The starting design was a 75-residue minibinder modelled against the membrane-bound inhibitor of C-type lysozyme from Aquamicrobium.

Starting design: SEEVELEVTVYVLLRDEDGEEEWFEAEATLTISLNDNKIRIKLEIPPPPKDKEIVGFRFDKALPLRGVEKTISYN

Target: MHHLPLIAAAGLAACVVSAPAHAQQAQPHITLPLEASGEASMNTVTYTCGGETLSVSYVNADPNFLAILPVEGKSTVFASVIAASGARYAAGQYEWWSKGDDATLRDLTAGEDAKPVLECTSASE

Predicted starting complex, target first:
């Protein structure tokens, strides 16, 4: 009855069975669990920006707060940064700032006087 | 439960059979899900050529997350 561990110890043969592991790799993936210190939430807000619709998905999992929106035609994940008012998120040189129903996308390399890349108002909450 | 799925640009470091390493741009599927008050980010990377192994990974844009360990897994 206990001798099946010797057959399972022929798991060296299972190591041999996995010998072609390099020949057929499984789908690689990375999983990042976001532990929240309170209630976690996800929600999508639809904005109108210059007459076009923009969908922004917000992930709230204190201490991680994310905003997902397209930048230059590519979905981009922004992480929260310190803000005096509203909610401010960064991704590389870009800043997404929301306050009330208003939000802007800025290119921080363009200077303080530059026009925002997007000026948006939420269409629904 | 809620889920958002999107395509993101990542860079993977591939090692060939000779031990030579090179960064490659790839499009990965990023899934963010909420279930039982837990948020999970899953990043699915296209399988590499069979003569190469993934030995490194980075996002196109930095994503500073707090309280997580980032590892590459094969299944």
């Amino acid at each position: 009855m206990h001798h099946l561990p010797l057959i399972a110890a022929a798991g060296l043969a299972a190591c041999v069975v996995s010998a072609p592991a390099h020949a057929q790799q499984a789908q690689p993936h990375i999983t990042l669990p976001l532990e929240a210190s309170g209630e976690a939430s996800m929600n999508t807000v639809t904005y109108t920006c210059g007459g076009e619709t923009l969908s922004v998905s917000y992930v709230n999992a204190d201490p991680n707060f994310l905003a997902i929106l397209p930048v230059e035609g590519k979905s981009t994940v922004f992480a929260s940064v310190i803000a005096a008012s509203g909610a401010r998120y960064a991704a590389g040189q870009y800043e997404w700032w929301s306050k009330g129903d208003d939000a802007t996308l800025r290119d921080l390399t363009a200077g303080e006087d530059a026009k925002p890349v997007l000026e948006c108002t939420s269409a629904s909450e | 439960s809620e889920e958002v799925e999107l395509e993101v640009t990542v860079y993977v470091l591939l090692r060939d059979e000779d031990g030579e390493e090179e960064w490659f741009e790839a499009e990965a599927t990023l899934t963010i899900s909420l279930n039982d008050n837990k948020i999970r980010i899953k990043l699915e990377i296209p399988p590499p050529p069979k003569d190469k192994e993934i030995v490194g990974f980075r996002f196109d844009k930095a994503l500073p997350l707090r309280g997580v360990e980032k590892t590459i897994s094969y299944n």

All structures and changes in binding were computed, and none was measured experimentally.

The binder's third strand paired with a target strand, with Ile39, Ile41, Leu43 and Ile45 forming backbone hydrogen bonds to target Leu34, Leu32, Ile30 and Pro28, respectively. Binder Val4, Ile32 and Leu34 gathered around target Met42, while the binder loop containing Leu63 and Leu65 lay across a largely nonpolar surface.

Each trial was compared with the best design so far, termed the reference, and mutations were carried forward only when they improved on it. Below, residues belong to the binder unless labelled as the target's.

## Trial 1: N37D and N75Q

The model suggested that N37D with N75Q lowered affinity. Asn37 had hydrogen-bonded to the backbone of target Gly38 and Ala40, whereas Asp37 only grazed that loop, probably because a carboxylate cannot donate hydrogen bonds. Gln75 gained a backbone bond to target Gln27. Asp37 was the likelier cause, although neither mutation was tested alone.

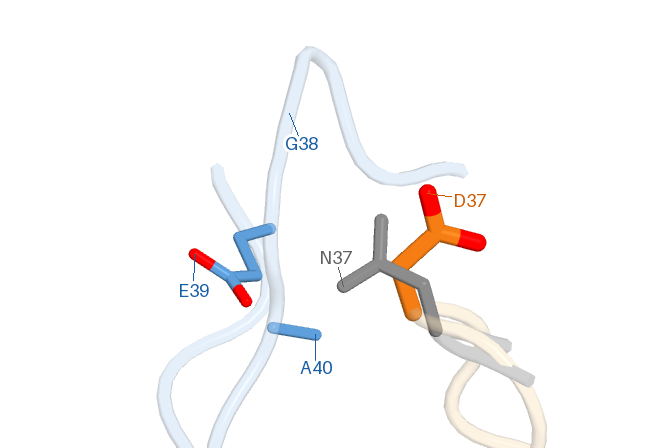
N37D beside target Gly38, Glu39 and Ala40, with the old side chain in gray, the new in orange and target residues in blue. Each close-up shows one of several predicted models, with close polar atoms joined by dashes; the description keeps to bonds found in a majority of the models.

## Trial 2: E53D

E53D was predicted to be roughly neutral for binding. Neither acidic side chain made lasting contact with the target from this fourth-strand position, so its length probably mattered little.

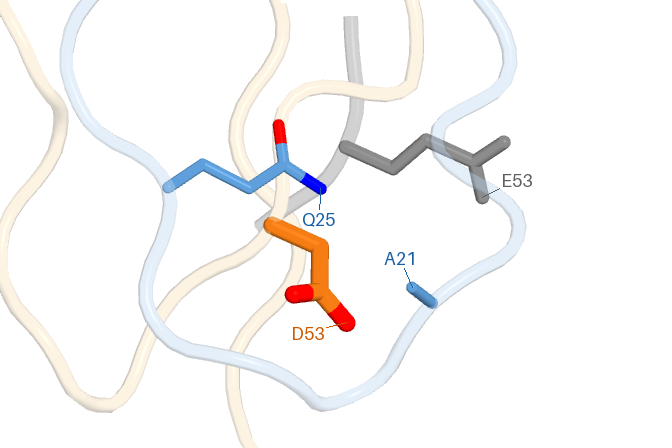
E53D with target Ala21 and Gln25.

## Trial 3: K42P

When K42P was put into the binder, predicted affinity fell sharply. Lys42 had rested against target His29, but the proline variant could not be placed reliably on the target. Proline lacks an amide hydrogen and constrains the backbone, so it may have distorted the pairing strand.

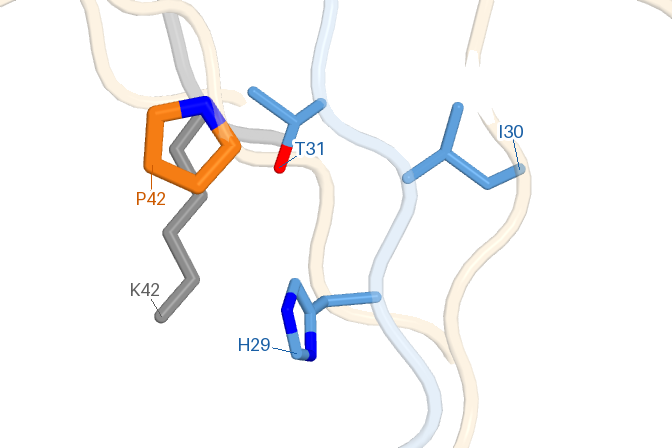
K42P with target His29, Ile30 and Thr31.

## Trial 4: E7I and P49I

Introducing E7I and P49I gave tighter predicted binding, and this design became the reference. Glu7, in the first strand, had brushed target Lys74 and Ser75, and Ile7 brushed only the serine. Loop residue 49 had no persistent contact before or after. Leu63 gained contact with target Ala79, but the contacts neither explained the improvement clearly nor tied it to one mutation.

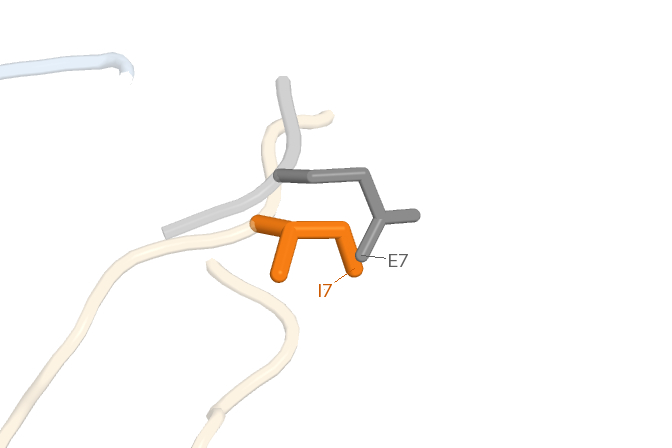
E7I, with no target residue near enough to draw.

## Trial 5: L63P

The model suggested that L63P left affinity much higher, and the mutation was carried forward. Leu63 had touched target Val77 and Ala79, while Pro63 kept only the alanine. Nearby, Phe59 reached target Val77 and Lys61 formed a backbone hydrogen bond with target Gly92, although some contacts elsewhere were lost. Proline may have stiffened the loop in a shape suited to this surface.

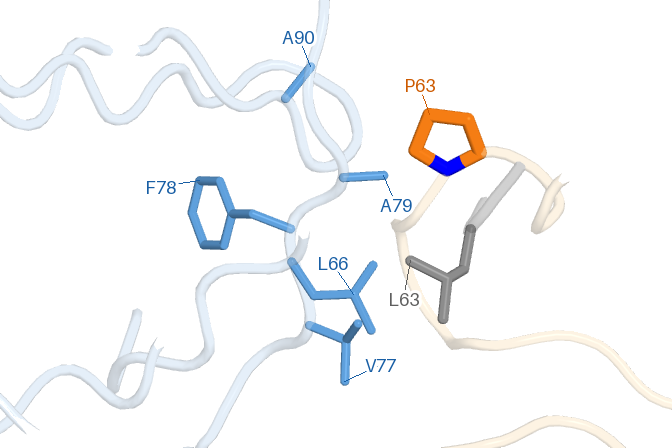
L63P with target Leu66, Val77, Phe78, Ala79 and Ala90.

## Trial 6: E27Q

E27Q was about neutral for modelled binding. Glu27, in the second strand, had only marginal contact with target Lys74 in the reference, and Gln27 had no consistent partner. The charge pair apparently contributed little.

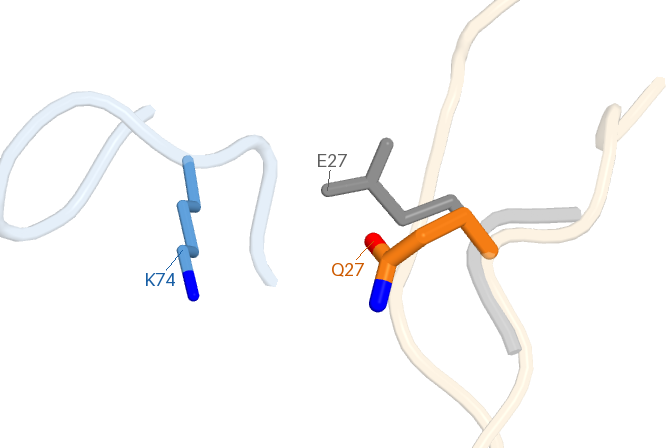
E27Q with target Lys74.

## Trial 7: L43Q

With L43Q in the binder, computed affinity dropped steeply. Gln43 preserved the backbone hydrogen bond to target Ile30 but lost leucine's packing against it. Phe57 also left that residue, and Ile45 and Ile54 left target Pro28. A polar amide was probably a poor match for this hydrophobic cluster.

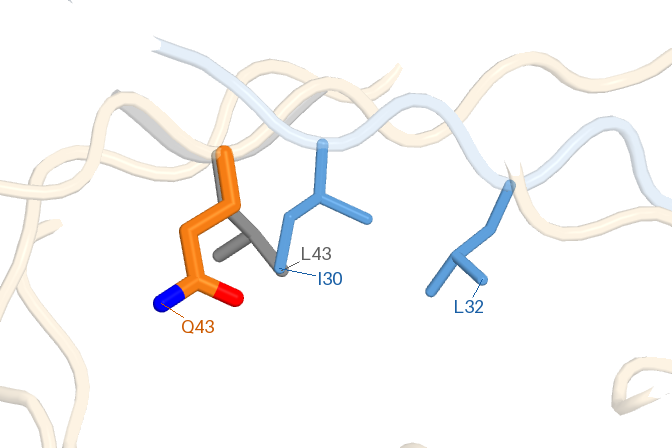
L43Q with target Ile30 and Leu32.

## Trial 8: I49G and F57L

Introducing I49G and F57L loosened predicted binding. Ile49 by now lay against target Pro28, a contact that glycine lost. Leu57 kept phenylalanine's contact with target Ile30 and added target Leu32, but Leu43 no longer packed against target Ile30. Either a more flexible loop or a smaller side chain in the cluster could have been responsible.

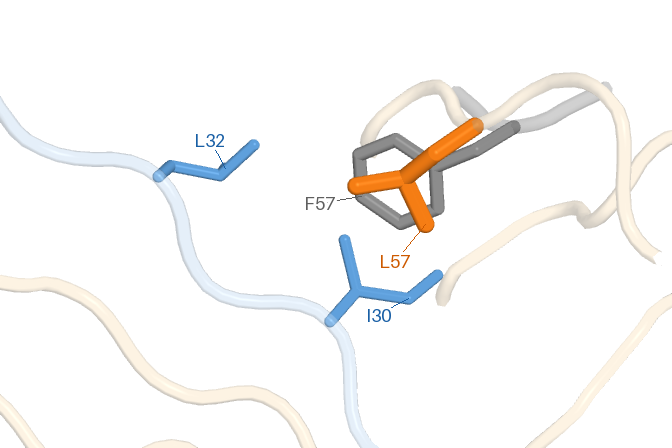
F57L with target Ile30 and Leu32.

## Trial 9: L34Y and Y74F

The model suggested that L34Y with Y74F left affinity about where it was. Tyr34 covered target Ala40, Ser41 and Met42, as leucine had. Phe74 exchanged tyrosine's contacts with target Ala26 and Pro28 for target Ile30. Packing seemed to be redistributed without net benefit.

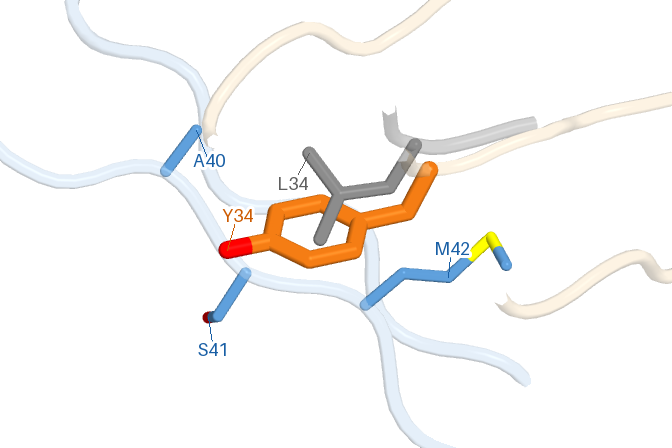
L34Y with target Ala40, Ser41 and Met42.

## Trial 10: K42D

K42D was predicted to favor binding and entered the reference. Lys42 had leaned on target His29, whereas Asp42 hydrogen-bonded to target Thr31. Ile45 also regained a backbone hydrogen bond to target Gln27. The short carboxylate probably suited the threonine hydroxyl while, unlike proline, leaving the strand pairing intact.

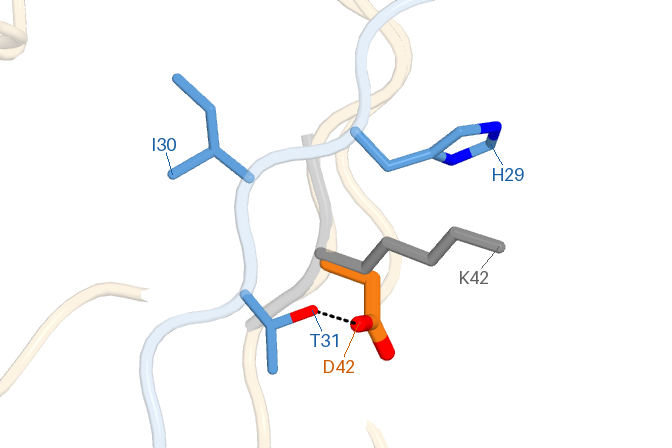
K42D with target His29, Ile30 and Thr31.

## Trial 11: L43P

When L43P was introduced, predicted affinity fell far below that of the reference. Pro43 still touched target Ile30 but lost the backbone hydrogen bond to it, and the binder shifted on the target. Together with L43Q, this suggested that the position needed both a backbone amide hydrogen and a nonpolar side chain.

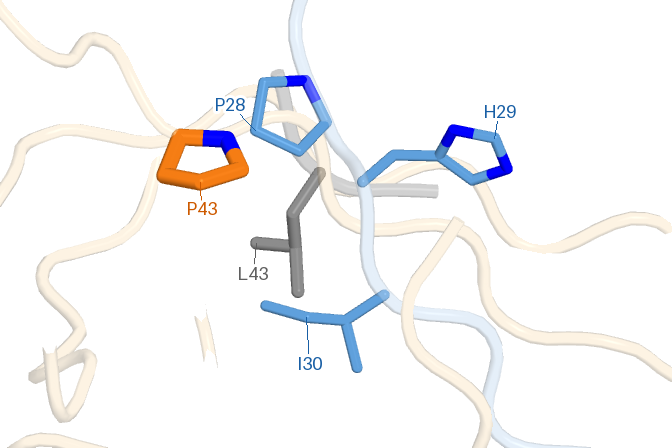
L43P with target Pro28, His29 and Ile30, the old binder superimposed on the new pose.

## Trial 12: K70F

Introducing K70F left modelled binding essentially steady. Lys70 had skimmed the target strand, while Phe70 settled against target Ile30 and Leu32. However, Leu65 lost contact with target Leu32, Asn64 and Leu66, which may have offset the gain.

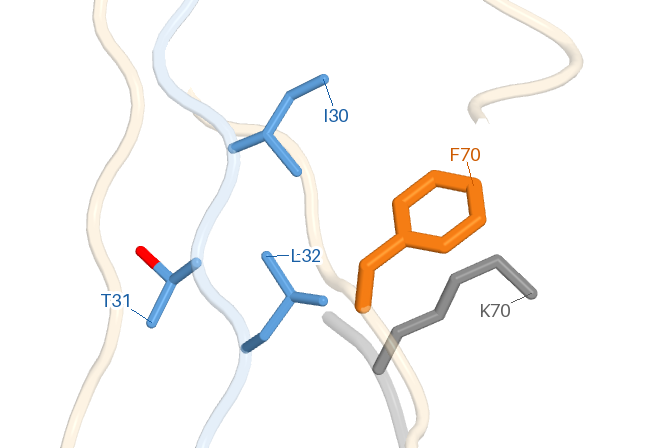
K70F with target Ile30, Thr31 and Leu32.

## Trial 13: I41L and L65Y

The model suggested that I41L with L65Y left affinity much lower. Leu41 kept its backbone bond to target Leu32 but stopped packing against it. Leu65 had nestled among target Leu32, Asn64 and Leu66, whereas Tyr65 found no stable contact. The larger, more polar ring may not have fitted, although this trial alone could not separate the mutations.

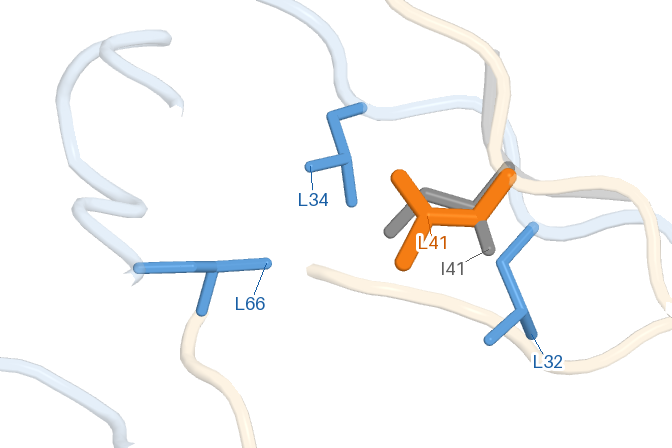
I41L in the double mutant, with target Leu32, Leu34 and Leu66.

## Trial 14: I41L

I41L alone was approximately neutral for predicted binding. Like isoleucine, Leu41 bonded to the backbone of target Leu32 and packed against target Leu32 and Leu34. This pointed to L65Y, alone or in combination, as the source of the preceding loss.

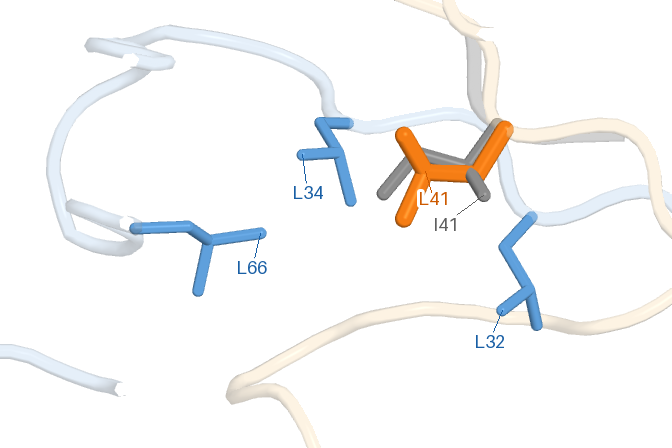
I41L alone, with target Leu32, Leu34 and Leu66.

## Trial 15: L6F

With L6F in the binder, computed affinity held roughly level. Phe6 retained leucine's contact with target Ile68 and added target Ser75. The site appeared to have room for a ring without rewarding it.

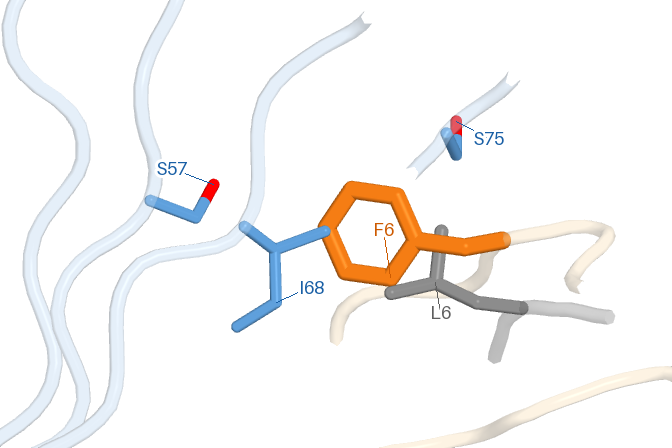
L6F with target Ser57, Ile68 and Ser75.

## Trial 16: A62G and L65Y

Introducing A62G and L65Y gave much looser predicted binding. Gly62 lost alanine's contact with target Val77, and Tyr65 again gave up target Leu32, Asn64 and Leu66. New backbone bonds from Ile7 and Thr9 to target Ser75 did not compensate. This strengthened the case against Tyr65, though glycine may also have loosened the loop.

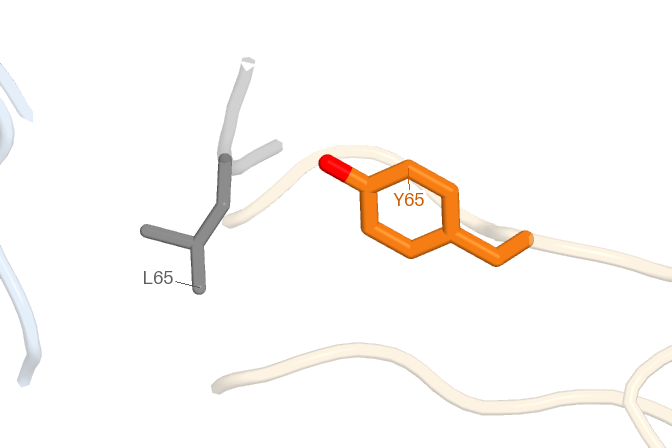
L65Y, with the old binder superimposed on the new pose and no target residue near enough to draw.

## Final design

The best design came from trial 10 and carried E7I, K42D, P49I and L63P. It was predicted to bind far better than the starting design, with a confidently modelled interface.

Final sequence: SEEVELIVTVYVLLRDEDGEEEWFEAEATLTISLNDNKIRIDLEIPPPIKDKEIVGFRFDKAPPLRGVEKTISYN

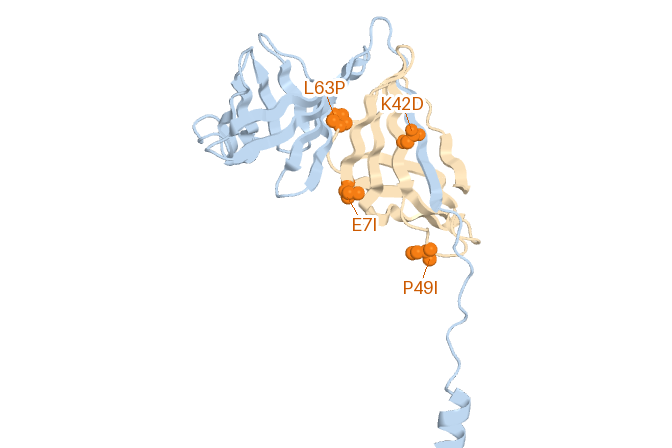
The final complex, with the target in pale blue, the binder in pale orange and side chains that differ from the start as orange spheres.

The predictions favored a binder strand paired with target Pro28 to Leu34, with aliphatic side chains at binder positions 39, 41, 43 and 45. Isoleucine or leucine served at 41, while aspartate at 42 reached target Thr31. They also favored a loop with compact nonpolar side chains: Ala62 against target Val77, Pro63 against target Ala79, and Leu65 against target Leu32 and Leu66. Asn37 and Phe57 seemed worth keeping, and Ile7 and Ile49 helped as a pair, though none of these was tested alone. Extra aromatic bulk at 6, 34 or 70 brought no evident gain. The predictions argued against proline at 42 or 43, glutamine at 43 and, most likely, tyrosine at 65.